# Shaping a minibinder for a YbjN domain protein

The target is a YbjN domain-containing protein from Frankiales. Its binding site is a broad sheet of strands, bordered by helices and loops. The 70-residue binder lays two helices across it, followed by a looping tail.

Target sequence: MTEVNSTVWQLDGRLLDVLTDVGVGFERIEAGAYVVLLQGERRPSTLIWLIAGEQAVAVEVFVMHVVPGACPDPGPLHRLLLARNLRLREVHFGLDDIGDVFLTGSLPHAAVDVTTVDRLLGEVLALLEDHQQALEAAAYGDRLAIDPGLAHKARADGAGRRPAGTPQWAPRRDVRR

Starting binder: GDMSAEEILALVRERFAEMRAAHAASNGSDSSGDPEDELIELARKAMRDIAFFLARYRGEPSFFVRPADE

Predicted complex (target, then binder):
């Protein structure tokens, strides 16, 4: 029952052309909704959604999960996010309803061109590459100092193990013919 | 080996399609919200799910991954 309005339809074609010309890895998920993949040193995979809306193209990025048990005082993290936001113009950090950190923003329709999108994608990647460690330290550094065994166990598990089997959220084989 | 960019983008498409289908099946007549906000919300959830999968695939420390009971 979902119907694409005329503004979204017009921007769908423009987004496709712009992303093709920028030359990044992307996927058209549906009309007006695109996901871009950027690869970096500290963040091997950064996914950026571009979603055409009535007023603007929404920009959405998942930054990090905040584990409540490992972050009993989120105050330092929140203050850092706010301080970083002061210097940002097109995207800003935010929290979702369960306290996970996202980067969110918008582009006016007139700004959807190769130069602007290329710059935006590069700025998002650089921002997250530069700040990932500081955000993690603000969220978890206190927890690790109090419980050294947690840090040791986490490191040992990551170093010696690979995930086995299909993730619970992954599509079931019987859904595909 | 690490997953290729094409493989990661395919997982995003597959997860989003699964979420779209589940959402439509459970709430097709009851949704009166803004379709744009709904799409953004589903995109955020799909991104988080893919981030959890990739962290586990790469063996990253568990404190970066929300516990299974979230």

All structures and binding effects here are model predictions, and experiments might show otherwise. Each mutant is built on, and compared with, the best binder so far, called the template.

## The second helix and the tail

Binder Ile50 rests on the target's Leu47 and Trp169, and Arg66 on its His65. Does I50V+R66A weaken or strengthen predicted binding? Neither; it holds steady, and the template stays. The binder shifts, Val50 keeps only the leucine, and Ala66 meets target Val67. The first helix also lets go of the tryptophan, suggesting that these contacts are dispensable.

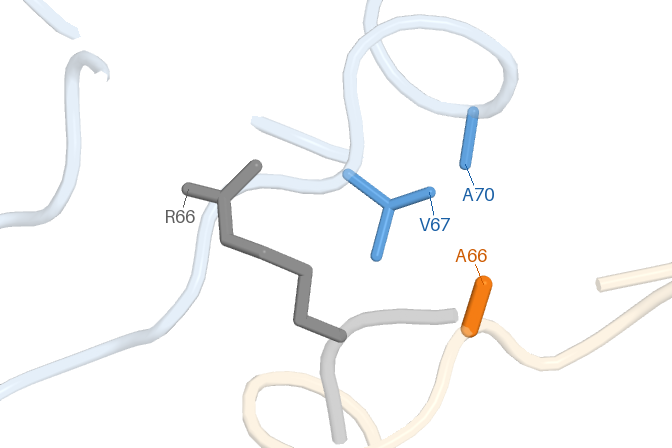
R66A near target Val67 and Ala70, with the old binder overlaid on the new pose (old side chain gray, new orange, target residues blue). The close-ups each come from a single predicted structure, whose polar contacts are dashed; the discussion ignores those that don't recur across predictions.

In the tail, Phe63 lies against target Tyr140, Arg66 against His65, and Glu70 grazes Ile98. Is F63Y+R66L+E70K harmful or helpful? Neither, by prediction. Tyr63 moves to target Arg43 and forms a backbone hydrogen bond with His65, while the other two touch little or nothing. The tail seems able to trade partners.

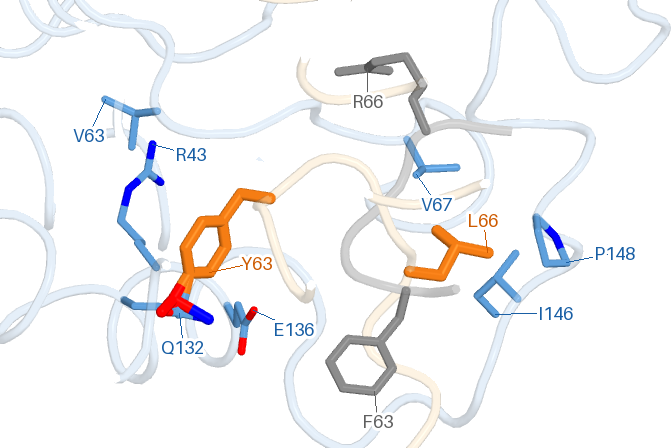
F63Y and R66L with target Arg43, Val67 and Ile146, the old binder overlaid on the new pose.

Binder Glu14 has no lasting partner, and Phe64 skims the target's His65 and Glu136. Is E14D+F64Y an upgrade? No, more of a predicted sidegrade. Asp14 brushes target Arg176 and Tyr64 settles on Phe62. Both mutations largely preserve the chemistry, which may explain why little changes.

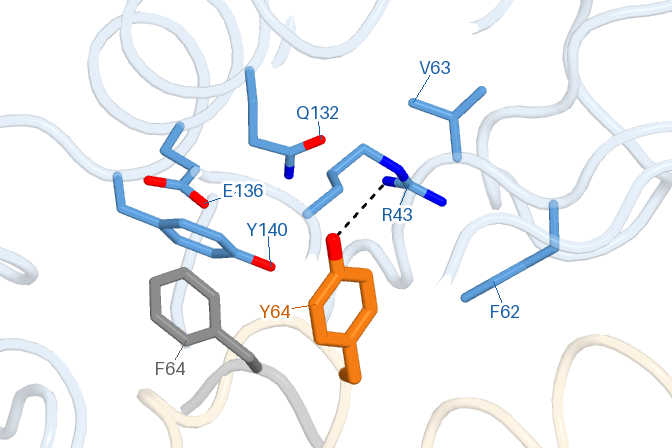
F64Y among target Phe62, Glu136 and Tyr140.

Binder Phe53 covers target Pro167 and Trp169, Gly59 grazes Gly158, and Arg66 leans on His65. Does F53L+G59Q+R66K loosen or tighten the modelled binding? Neither. None of the new residues keeps a steady partner, so the old contacts probably contribute little.

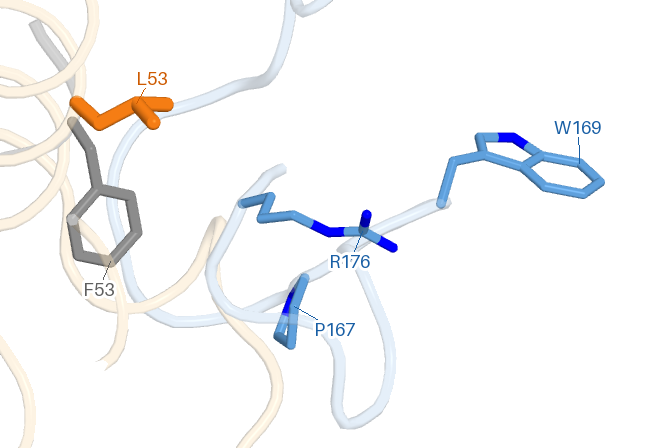
F53L with target Pro167, Trp169 and Arg176.

## Helices against the sheet

In the first helix, Ile8 touches target Leu37, while Leu9 spans Gly25, Phe26, Glu27, Val35 and Leu37. Is I8M+L9P harmful or helpful? Very harmful, the prediction says, and it is discarded. Met8 moves to target Leu47, and Pro9 retains only Glu27. Proline lacks the backbone NH that a helix uses for hydrogen bonding and covers little surface, making it the likelier culprit, though it is not tested alone.

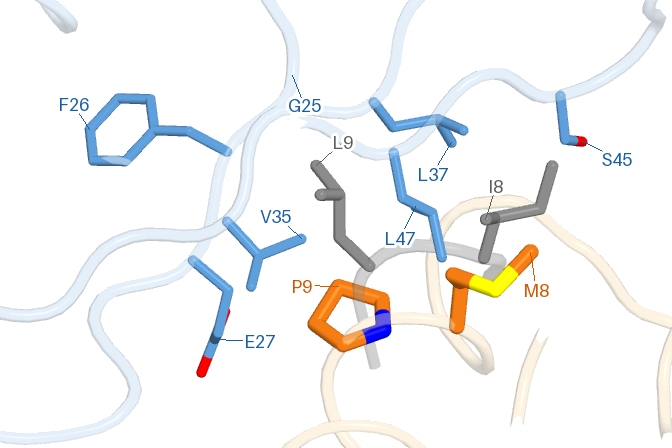
L9P and I8M beside target Glu27, Val35, Leu37 and Leu47.

Binder Ala43 sits on target Trp49, and Phe53 on Pro167 and Trp169. Is A43Y+F53I an upgrade? No, a predicted downgrade, so the template stands. Tyr43 hydrogen-bonds to target Glu30 and packs against Ala33, Trp49 and Ile51, while Ile53 only grazes Trp169. Since losing Phe53 is tolerated in the earlier mutant, suspicion falls on the bulky tyrosine. It gains contacts but may wedge the helices out of place.

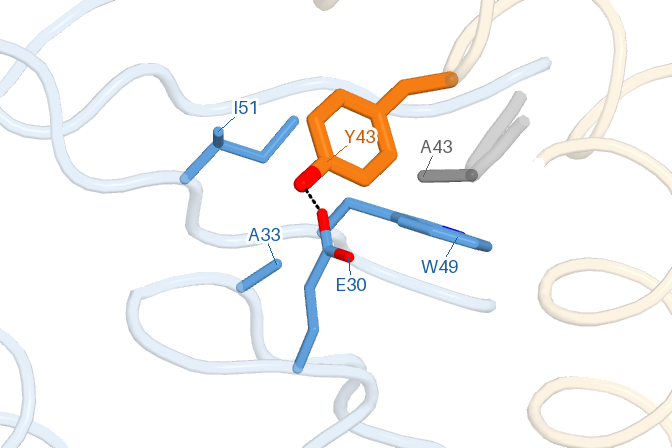
A43Y among target Glu30, Ala33, Trp49 and Ile51.

Binder Ala5 skims target Leu37, Phe64 skims His65 and Glu136, and Arg66 rests on His65. Does A5N+F64Y+R66V weaken or strengthen binding? The prediction stays level. Asn5 packs on target Leu37 and hydrogen-bonds to Gln39, and the tail moves toward Ala154. A hydrogen bond at the rim may offer little over one to water.

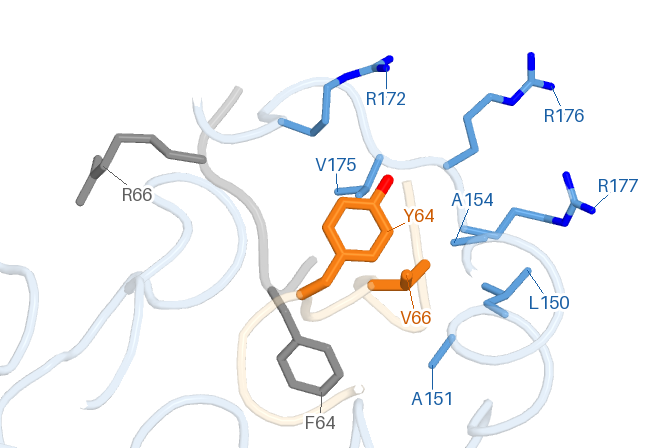
F64Y and R66V near target Leu150, Ala151 and Ala154.

Binder Leu11 touches target Trp169, Arg13 forms a salt bridge with Glu27 and lies on Ile29, and Ile40 covers Ala58 and Glu60. Is L11F+R13E+I40V harmful or helpful? Apparently harmful to predicted binding, and it is set aside. Phe11 finds no steady partner, Val40 loses target Ala58, and Glu13 puts a negative charge beside Glu27. Repulsion is a plausible cause, though the lost packing may share the blame.

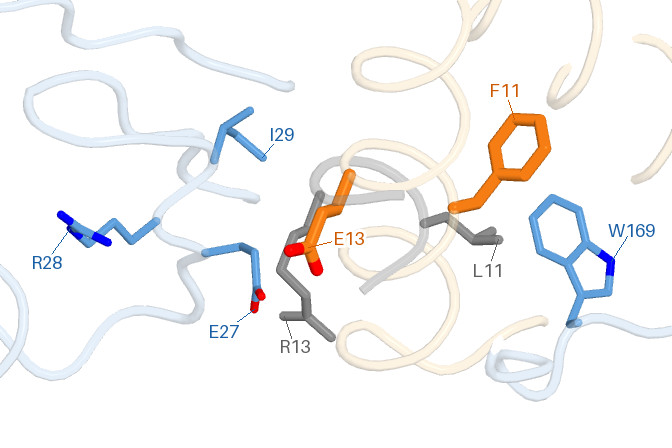
R13E and L11F with target Glu27, Ile29 and Trp169.

Binder Leu39 packs against target Ile51, and Phe63 against Tyr140. Is L39T+F63W an upgrade? Yes, a predicted upgrade, and it becomes the template. Thr39 keeps the same partner, while Trp63 spreads over the target's Tyr140, Arg143, Leu144 and Ala151. The larger ring plausibly buries more of this mostly nonpolar patch, but the two mutations cannot be credited separately.

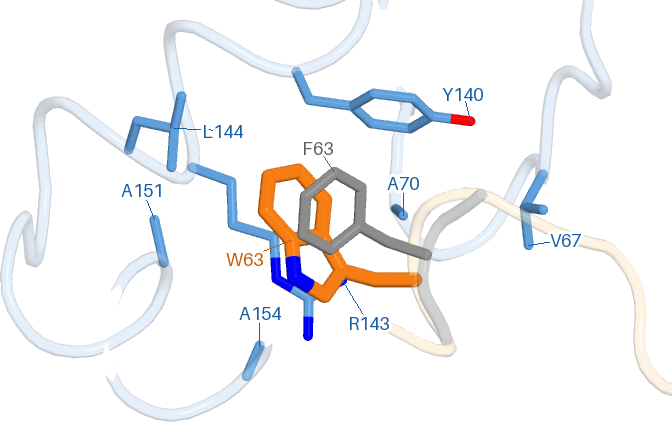
F63W among target Tyr140, Arg143, Leu144 and Ala151.

## From the tail to the middle of the sheet

In this template, Pro61 touches target Ala154. Binder Arg66 packs on target His65 and Ile98, bonds to the backbone of Val66 and Ile98, and pairs with Asp100. Does P61I+R66M weaken or strengthen predicted binding? Neither. Ile61 stays on the alanine, but Met66 loses the whole network. Perhaps those polar contacts barely repay the cost of shedding water.

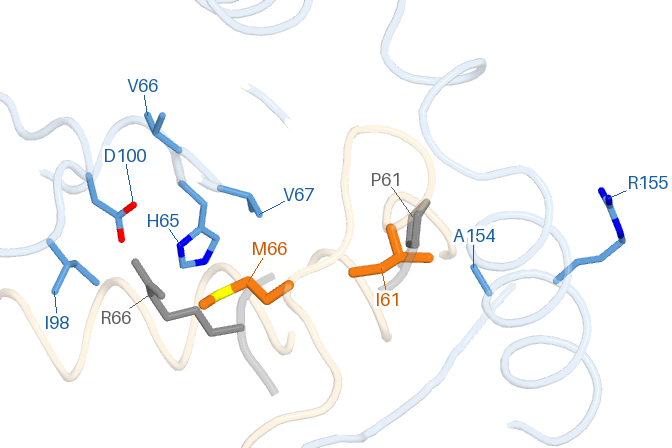
R66M and P61I with target His65, Ile98, Asp100 and Ala154.

Binder Glu36 touches target Gly53, and Met47 nestles among Leu47, Trp49, Glu60, Val61, Phe62 and Phe102. Is E36D+M47R harmful or helpful? Severely harmful in the prediction, and it is dropped. Asp36 adds a bond to the backbone of target Glu54. Arg47 bonds to the backbone of target Leu47 and Glu60, but the binder shifts and its Trp63 leaves Tyr140. A long, positive side chain probably fits poorly in this central pocket.

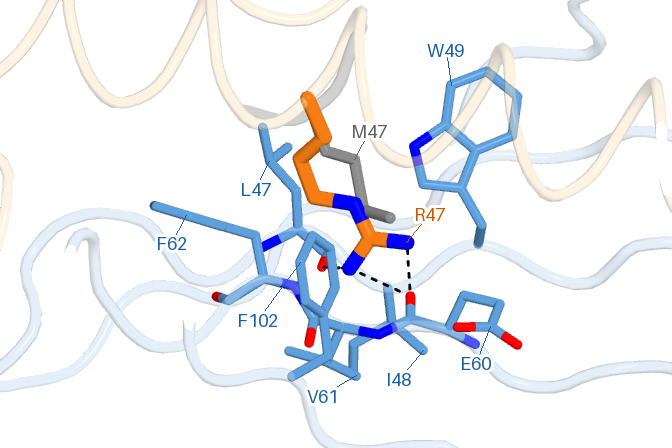
M47R among target Leu47, Trp49, Glu60 and Phe62.

Binder Phe64 lies on target Glu136 and Tyr140, and Val65 on His65. Is F64Y+V65A an upgrade? No, the prediction makes it a sidegrade. Tyr64 makes a backbone hydrogen bond with the histidine, and Ala65 just brushes target Val67. The new bond may offset the lost packing.

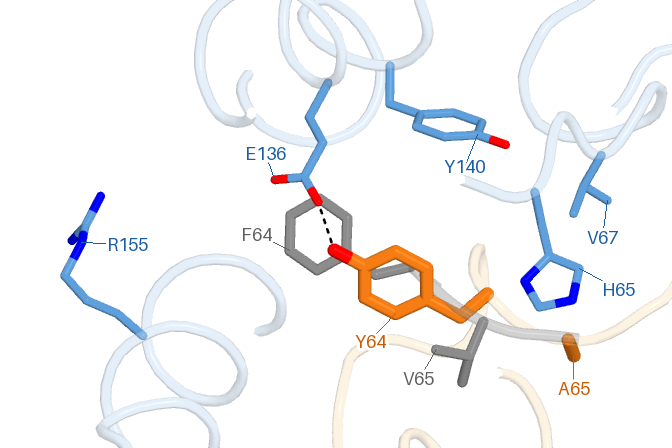
F64Y and V65A near target His65, Val67, Glu136 and Tyr140.

Binder Leu9 covers target Phe26, Glu27, Val35 and Leu37, while Phe64 touches Glu136 and Tyr140. Does L9F+F64Y weaken or strengthen binding? Neither is predicted. Phe9 keeps every partner and adds target Gly25, and Tyr64 rests on His65 and Tyr140. The patch under position 9 seems to accept a larger nonpolar group without rewarding it.

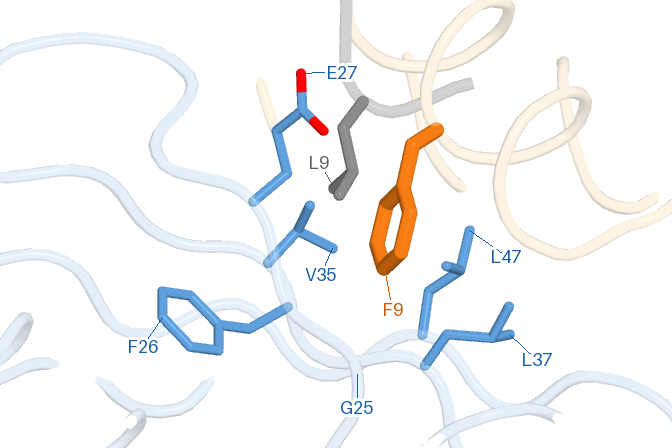
L9F against target Gly25, Phe26, Val35 and Leu37.

Binder Ala5 grazes target Leu37, Glu36 touches Gly53, and Met47 fills the pocket around Trp49 and Phe62. Is A5E+E36Q+M47D harmful or helpful? Apparently helpful to predicted binding, and all three mutations join the template. Glu5 hydrogen-bonds to target Gln39, and Gln36 to the backbone of Ile51 and Ala56. Asp47 bonds to target Trp49 and the Phe62 backbone while still packing on both and on Leu47.

Burying a charge is usually costly, but a short carboxylate with hydrogen-bond donors in reach may fit where arginine does not. No mutant separates the three contributions.

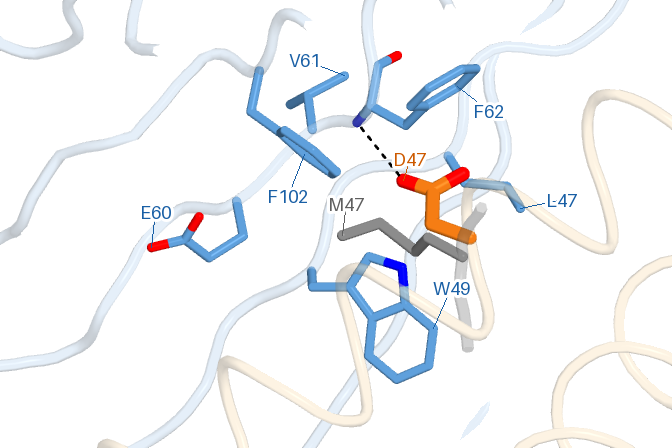
M47D among target Leu47, Trp49 and Phe62.

## The edges of the site

Binder Ser29 has no lasting target contact, and Ile50 touches target Leu47 and Trp169. Is S29D+I50V an upgrade? No, a predicted sidegrade, leaving the template unchanged. Asp29 also stays unpaired, and Val50 again holds only the leucine, suggesting that this is the more useful partner.

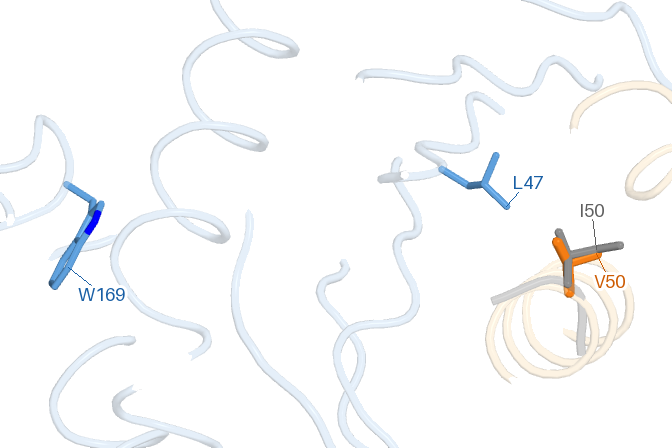
I50V beside target Leu47 and Trp169.

Binder Arg13 pairs with target Glu27 and lies on Ile29, Glu60 grazes Pro44, and Ser62 grazes Leu144. Does R13K+E60L+S62P weaken or strengthen predicted binding? Neither; it is steady. Lys13 keeps the salt bridge and bonds to the backbone of target Arg28. Leu60 brushes target Arg155, and Pro62 has no regular partner. Either positive residue seems adequate at position 13.

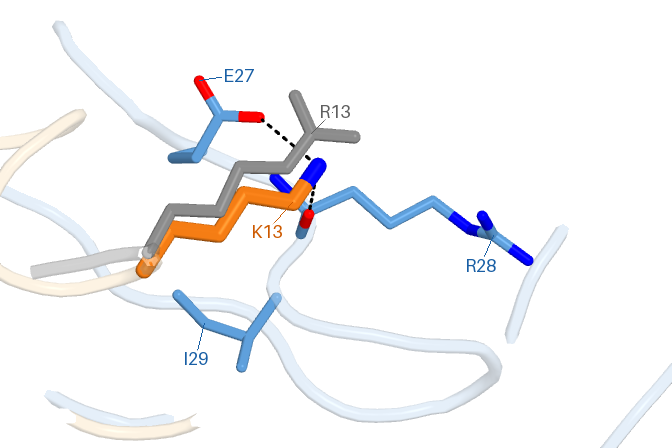
R13K, from the triple mutant, with target Glu27, Arg28 and Ile29.

Is R13K+S62P harmful or helpful, with binder Arg13 starting on target Glu27 and Ile29, and Ser62 skimming Leu144? Neither, by prediction. Lys13 repeats its contacts and Pro62 again stays clear. Proline is probably harmless here because the position lies in a loop.

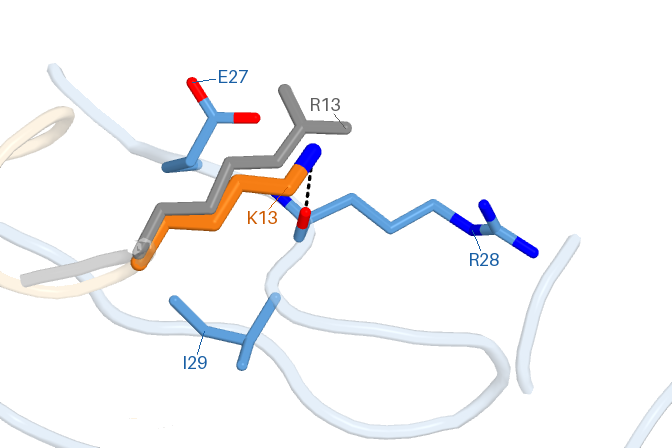
R13K, from the double mutant, with target Glu27, Arg28 and Ile29.

Binder Glu5 touches target Leu37 and bonds to Gln39, while Arg13 holds Glu27 and Ile29, and Ser62 skims Leu144. Is E5M+R13K+S62P an upgrade? No, another predicted sidegrade. Met5 packs on both partners without the hydrogen bond, and Lys13 and Pro62 behave as before. The bond from position 5 therefore looks optional.

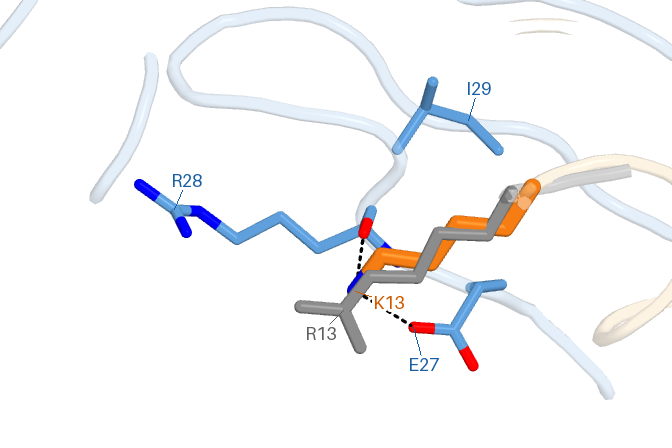
R13K, in the mutant carrying E5M, with target Glu27, Arg28 and Ile29.

## What the target wants

The best design carries A5E+E36Q+L39T+M47D+F63W, and is predicted with a confident interface and better binding than the start.

Final binder: GDMSEEEILALVRERFAEMRAAHAASNGSDSSGDPQDETIELARKADRDIAFFLARYRGEPSWFVRPADE

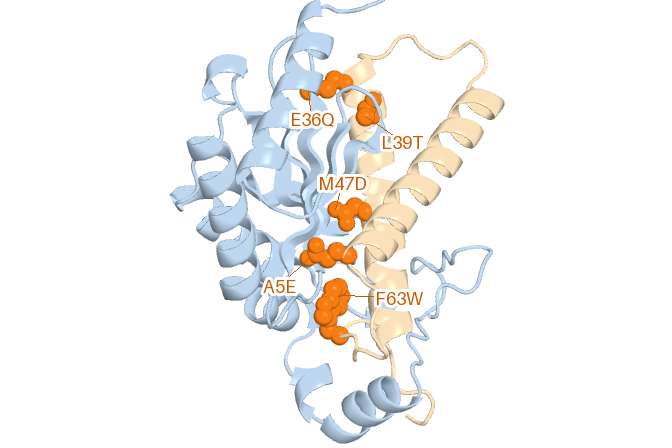
The final complex, with the target pale blue, the binder pale orange and the side chains changed from the start as orange spheres.

The predictions favor nonpolar cover for the target's sheet: leucine or phenylalanine at binder position 9, with Ile8, Val12, Phe16 and Ile40 alongside, and small Ala43 over target Trp49. They favor arginine or lysine at 13, facing target Glu27. Binder Arg20, Arg44 and Arg48 also pair with target acids, though they are never varied.

The favored combinations put aspartate at 47 to bond with target Trp49 and Phe62, glutamine at 36 to reach target backbone, and threonine at 39. Tryptophan at 63 ends up against target Met64, His65, Val66, Glu136 and Tyr140. Binder positions 5, 50, 64 and 66 appear forgiving.

The changes to avoid, each inferred from a combined mutant, are proline in the first helix, a negative charge at 13, a bulky ring at 43 and arginine at 47.